Mutating an antibody Fv against NATD1

The binder covered a largely helical surface of Protein NATD1 from the willistoni subgroup, along with neighbouring strands and loops. The patch mixed charged and polar side chains with leucines and tyrosines.

Target sequence: MAKKQYPIIQEKRFFYIEIDGIRADLRYSVKDGTMIFWHTNVPEELGGQGVGKALAKVALDYALRNGLFLVIKCQFVQHYIDKYEPQYAKYLIR

Starting Fv: VH: QVQLVQSGAEVKKPGASVKVSCKVSGYDFDYANIHWVRQAPGKGLEWMGGFSGLIRNAIYAQKFQGRVTMTEDTSTDTAYMELSSLRSEDTAVYYCATLDPVFYLQNNKFPWGQGTLVTVSS VL: QSVVTQPPSVSAAPGQKVTISCSGSSSDTDLLFVSWYQQLPGTAPKLLIYDNNKRPSGIPDRFSGSKSGTSATLGITGLQTGDEADYYCGTLYGPPRGRVFGGGTKLTVL

All structures and effects on binding were computed, not measured. Binder residues are marked HC (heavy chain) or LC (light chain), and unmarked residues belong to the target. Numbering is sequential along each chain, following no antibody scheme. Each round mutated the parent, the best design up to that point.

Round 1 was HC S52G + LC F33N. HC Ser52 had grazed Asn66, while LC Phe33 lay against Asp61, Leu64 and Arg65. The binder was now predicted to bind far less readily, and the pair was dropped. No reliable pose emerged. Losing the aromatic ring or loosening the heavy-chain loop could each have contributed.

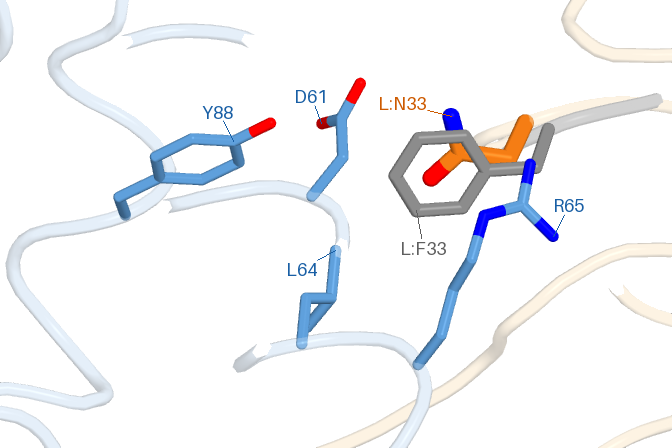
LC F33N near Asp61, Leu64 and Arg65, with the old side chain gray, the new one orange and target residues blue. Throughout, dashed lines are the polar contacts of just the one model drawn; the description keeps to bonds found in a majority of the models.

Round 2, HC P101Q, replaced a proline resting on Arg65. Relative to the parent, predicted affinity was lowered. The pose shifted, the glutamine only brushed Tyr62, Arg65 and Asn66, and HC Asp100 lost its packing against Arg65. The rigid proline may have held the loop in shape around that arginine.

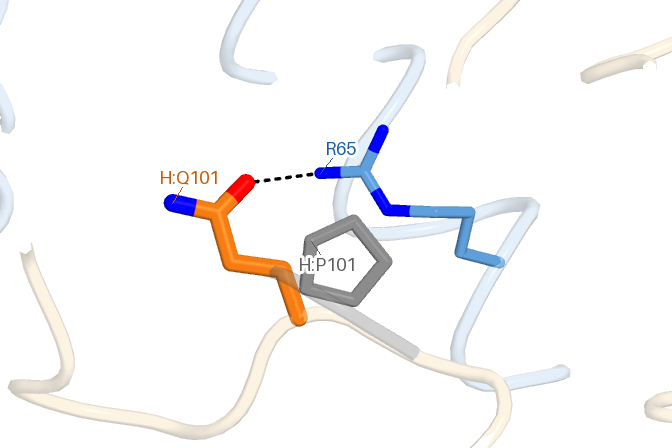
HC P101Q beside Arg65, with the old binder laid onto the new pose.

Round 3 combined HC Y31T + HC P101V. The tyrosine had hydrogen-bonded to the Lys12 backbone, and the proline had leaned on Arg65. Together the mutations sharply reduced modelled binding. The complex could not be placed with confidence. Threonine's shorter reach and the loss of proline's constraint were both plausible causes.

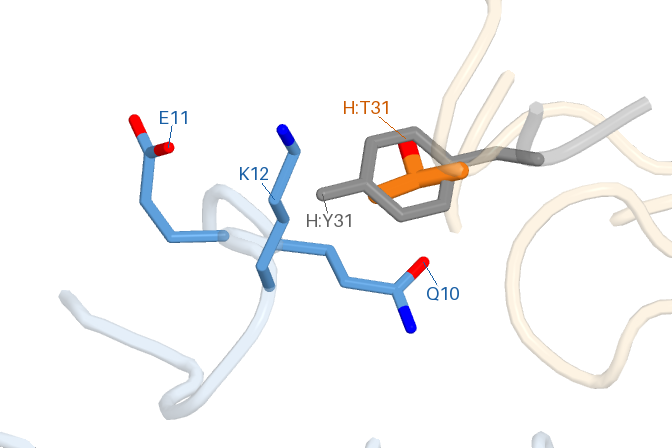
HC Y31T with Gln10, Glu11 and Lys12.

Round 4, HC S52P, changed the serine at the edge of Asn66. The binder was expected to bind much less readily. Proline did settle against Asn66, but the pose moved. Its restricted backbone may have distorted the loop at a cost greater than the contact was worth.

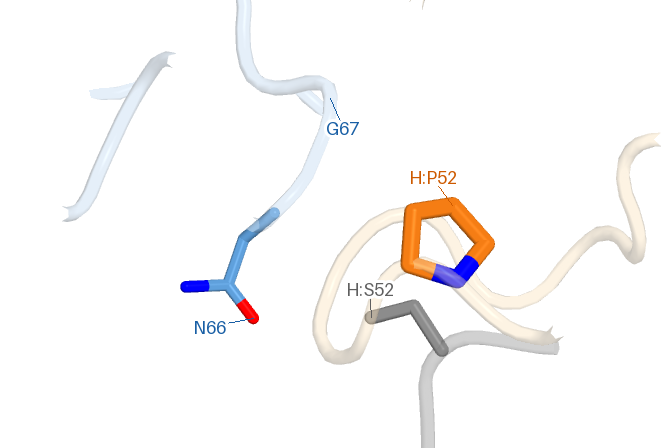
HC S52P near Asn66 and Gly67, with the old binder laid onto the new pose.

Round 5, LC D30L, removed an aspartate that formed a salt bridge with Lys90 and a hydrogen bond with Tyr91. Predicted affinity stayed about level, and the starting design remained the parent. Leucine scarcely reached Lys90, but HC Phe103 gained contact with Gln10, and LC Arg97 with Leu64 and Tyr91. These gains may have offset the lost polar bonds.

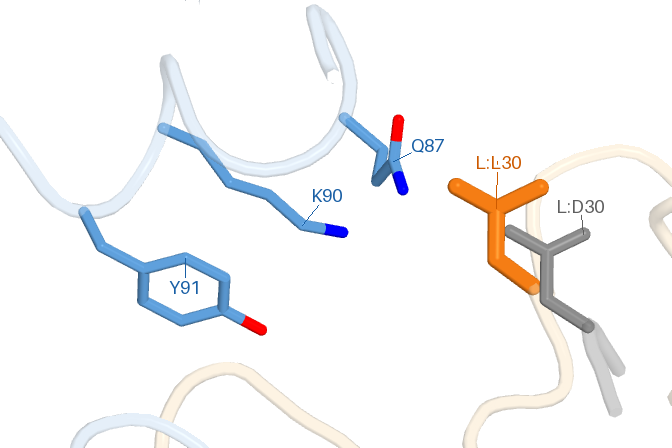
LC D30L with Gln87, Lys90 and Tyr91.

Round 6, HC F103Y, added a hydroxyl to a ring that had only skimmed Gln10 and Tyr62. The mutation boosted predicted binding and was carried forward. The tyrosine packed against Val58. Its polar tip may have favoured a better seat for the ring on this mixed surface, although no new hydrogen bond appeared.

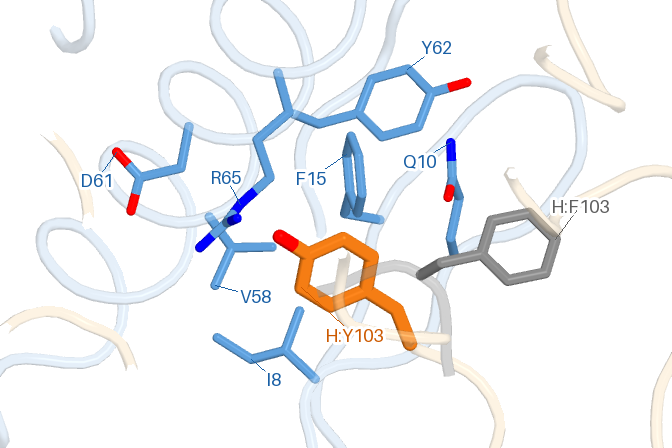
HC F103Y among Gln10, Val58 and Tyr62, with the old binder laid onto the new pose.

Round 7, LC L92V, shortened a leucine that sat against Leu64. The binder was predicted to bind much as before, and the mutation was not kept. Valine made only faint contact with Leu64, suggesting that close packing here was dispensable in this parent.

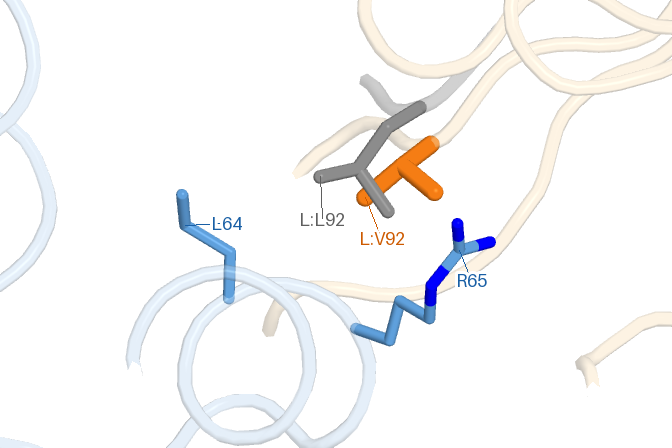
LC L92V beside Leu64 and Arg65.

Round 8, LC D51Q, replaced an aspartate salt-bridged to Arg65. Computed affinity fell far below the parent's. Glutamine lay only loosely by Asp61 and Arg65, and HC Tyr31 came away from Glu11. A neutral amide cannot balance arginine's charge, so the lost salt bridge was the likeliest cause.

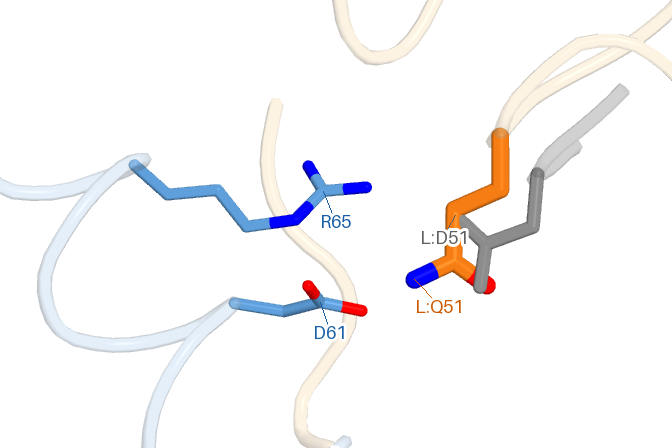
LC D51Q with Asp61 and Arg65.

Round 9, LC R97T, exchanged an arginine lying along Gly67 and Tyr91. It did not appreciably alter modelled binding, and the parent stood. Threonine grazed those residues and Leu64, while HC Leu54 met Gln10 and HC Ile59 met Asn66. The arginine's contribution seemed small or easily replaced.

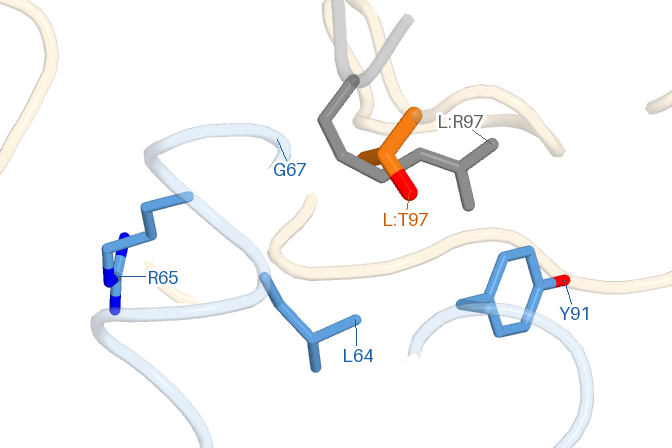
LC R97T near Leu64, Gly67 and Tyr91.

Round 10 was HC Y104K + LC R97K. The tyrosine had hardly reached Ile9, and the arginine had rested on Gly67 and Tyr91. The binder was predicted to bind more readily and became the parent. HC Lys104 lay against Glu11 and formed a salt bridge with it, whereas LC Lys97 held no lasting contact. The new charge pair was a plausible explanation, but neither mutation was tested alone.

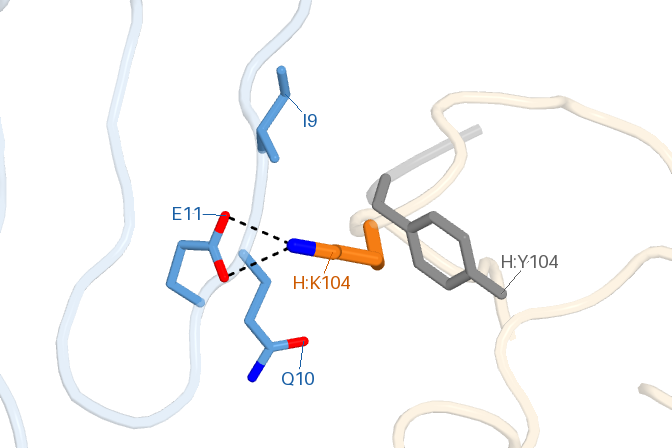
HC Y104K with Ile9, Gln10 and Glu11.

Round 11, LC F33I, replaced the ring spanning Asp61, Leu64 and Arg65. Predicted affinity was neither clearly raised nor lowered, so the parent was retained. Isoleucine still covered Asp61 and Arg65. Elsewhere, the HC Leu99 backbone bonded to Arg65, HC Tyr103 reached Phe15, and LC Leu32 reached Tyr88. A hydrophobic side chain apparently sufficed without being aromatic.

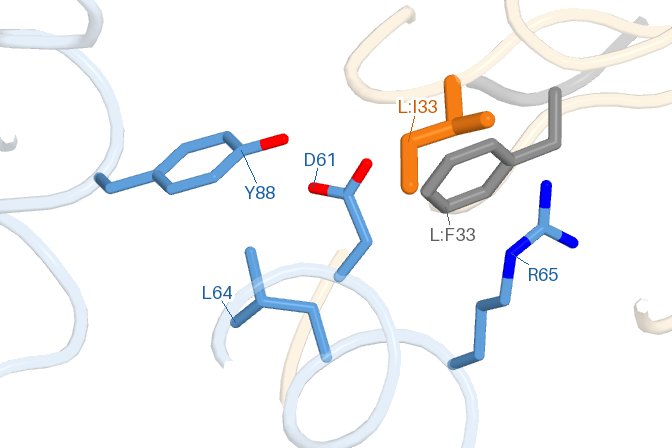
LC F33I with Asp61, Leu64, Arg65 and Tyr88.

Round 12, HC N33I, removed an asparagine hydrogen-bonded to Asn66. It left computed binding about the same and was not adopted. Isoleucine nestled against Arg65 and Asn66, and HC Asn57 bonded to the Asn66 backbone, while HC Tyr31 lost its bond to Lys12. The gains and losses probably cancelled.

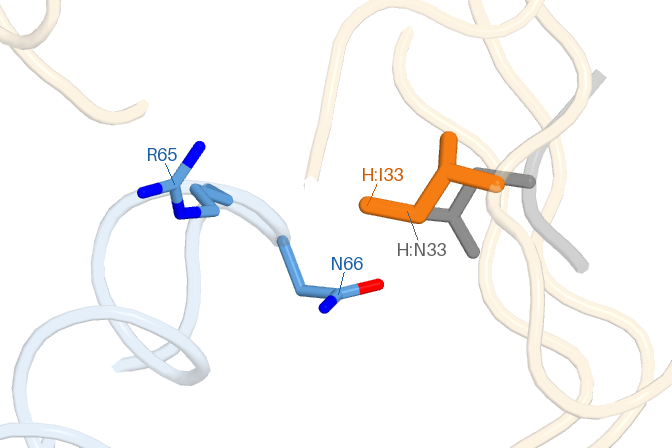
HC N33I beside Arg65 and Asn66.

Round 13 paired HC L105Y + LC L92V. In this parent HC Leu105 had no stable target contact, and LC Leu92 touched Leu64. The binder was expected to bind less readily. Tyrosine found no steady partner, valine drew back from Leu64, and HC Asp100 lost its salt bridge to Arg65, though LC Asp30 gained one to Lys90. An earlier parent had tolerated the valine, so the bulky tyrosine or the combination may have disturbed the loop carrying HC Asp100.

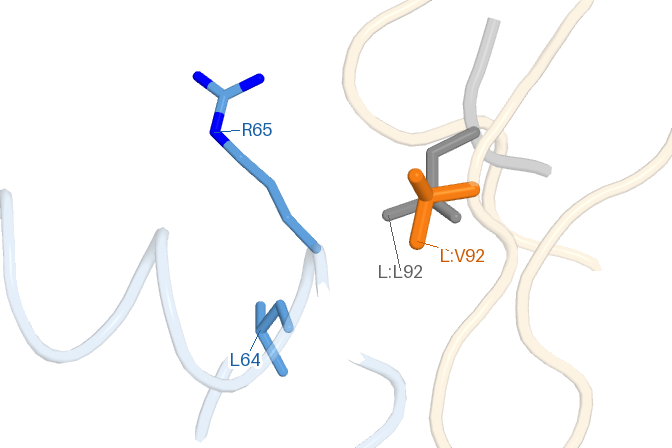
LC L92V with Leu64 and Arg65.

Round 14 was HC S52A + HC N57Y. The serine by now hydrogen-bonded to Asn66, while the asparagine had no consistent contact. Modelled affinity roughly matched the parent's, and neither mutation was kept. Alanine only brushed Tyr62 and Asn66, and tyrosine lay on Gly33 and Leu68. HC Tyr31 switched its hydrogen bond from the backbone of Lys12 to that of Gln10. Added packing may have compensated for the missing serine hydroxyl.

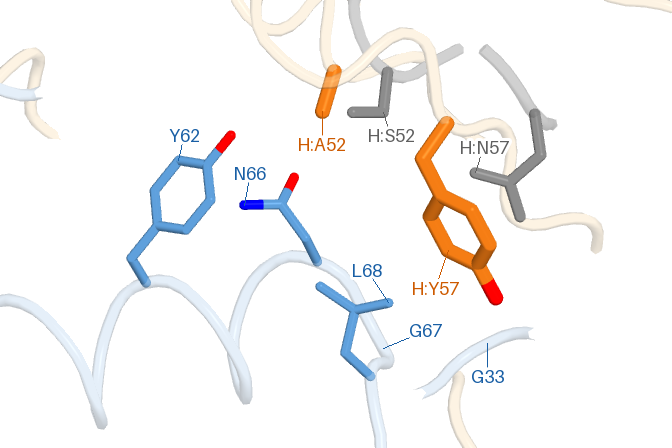
HC S52A + HC N57Y near Gly33, Tyr62, Asn66 and Leu68.

Round 15, LC L92R, put a charge in place of the leucine adjoining Leu64. The mutation reduced predicted binding. The new arginine hydrogen-bonded to the backbones of Leu64 and Arg65 and pressed against Arg65, but the HC Asp100 salt bridge disappeared. A positive charge so close to Arg65 probably upset that pairing.

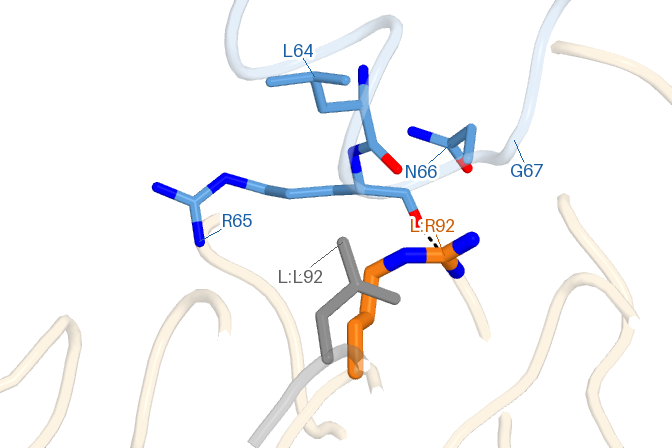
LC L92R with Leu64, Arg65, Asn66 and Gly67.

Round 16, LC P96T, changed a proline that rested on Gly67. The binder was predicted to bind about as readily as the parent, which was kept. Threonine made no persistent contact, suggesting that the touch on Gly67 contributed little.

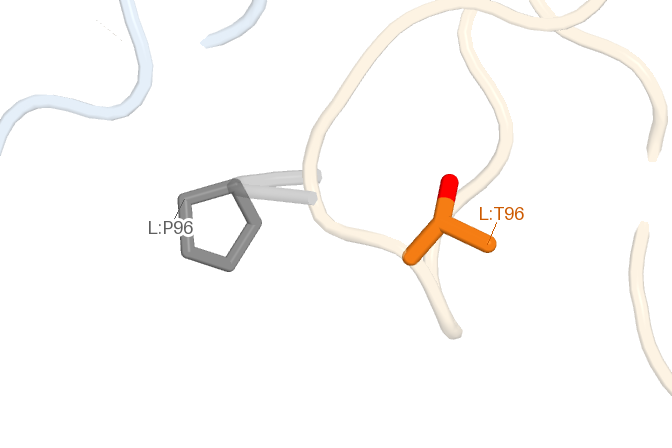
LC P96T, with the old binder laid onto the new pose and no target residue close enough to draw.

Round 17 combined LC D51H + LC P95Y. The aspartate had paired with Arg65, and the proline had sat against Leu64 and Tyr91. Predicted affinity was greatly lowered. Histidine scarcely met Arg65, tyrosine retained only Tyr91, and HC Tyr31 lost its hold on Gln10 and Lys12. The broken salt bridge echoed round 8, although the proline's replacement may have shared the blame.

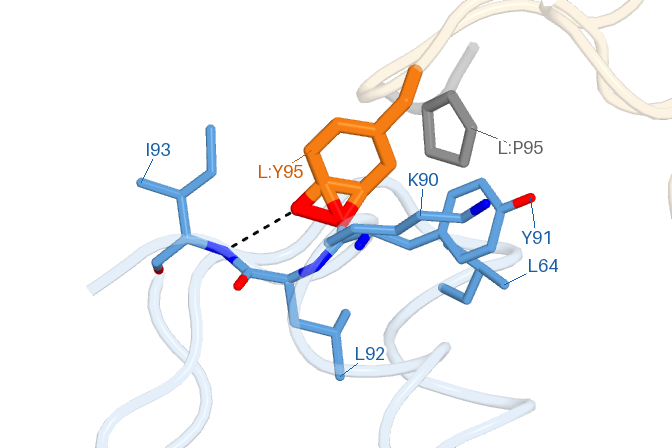
LC P95Y near Leu64, Lys90 and Tyr91.

Round 18, HC L54D, replaced a leucine loosely surrounded by Gln10, Lys12, Tyr28 and Tyr62. It reduced computed binding and was dropped. Aspartate hydrogen-bonded to Tyr62, but HC Tyr31 lost its contacts with Gln10, Glu11 and Lys12. The new bond probably could not repay that disruption and the cost of partly burying a charge.

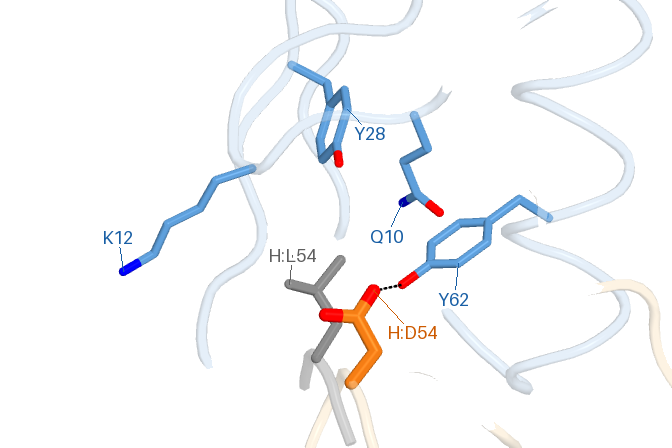
HC L54D among Gln10, Lys12, Tyr28 and Tyr62.

The best design was the parent from round 10, carrying HC F103Y + HC Y104K + LC R97K. It had a confidently modelled interface and was predicted to bind far better than the starting Fv.

Final Fv: VH: QVQLVQSGAEVKKPGASVKVSCKVSGYDFDYANIHWVRQAPGKGLEWMGGFSGLIRNAIYAQKFQGRVTMTEDTSTDTAYMELSSLRSEDTAVYYCATLDPVYKLQNNKFPWGQGTLVTVSS VL: QSVVTQPPSVSAAPGQKVTISCSGSSSDTDLLFVSWYQQLPGTAPKLLIYDNNKRPSGIPDRFSGSKSGTSATLGITGLQTGDEADYYCGTLYGPPKGRVFGGGTKLTVL

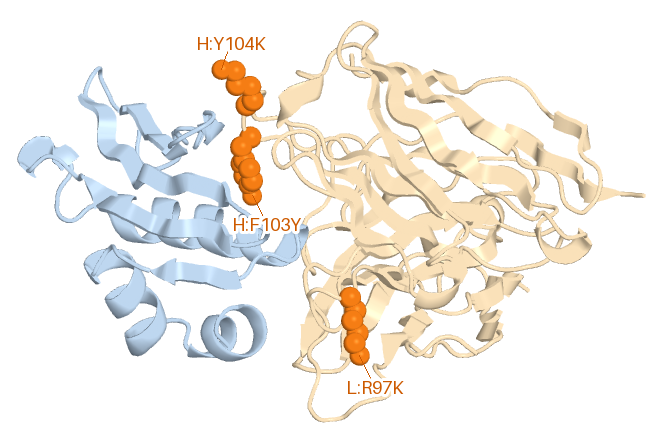
The final complex, with the target pale blue, the binder pale orange and the side chains of HC F103Y + HC Y104K + LC R97K as orange spheres.

The predictions favoured a binder built around Arg65, with acidic side chains at LC 51 and HC 100, proline at HC 101 and a hydrophobic residue at LC 33. They preferred tyrosine to phenylalanine at HC 103, against Val58. Along the neighbouring strand, the best design placed HC Tyr31 by the Lys12 backbone and HC Lys104 against Glu11, though that lysine was tested only in a pair. Asn66 accepted either a hydrogen bond or packing from HC 33, and LC 30, LC 96 and LC 97 tolerated substitution.

The predictions disfavoured removing the charge at LC 51, or introducing arginine at LC 92, proline at HC 52 or aspartate at HC 54. The latter three each made a new local contact yet lowered predicted affinity, so new contacts seemed worthwhile only when the pose and its established bonds survived.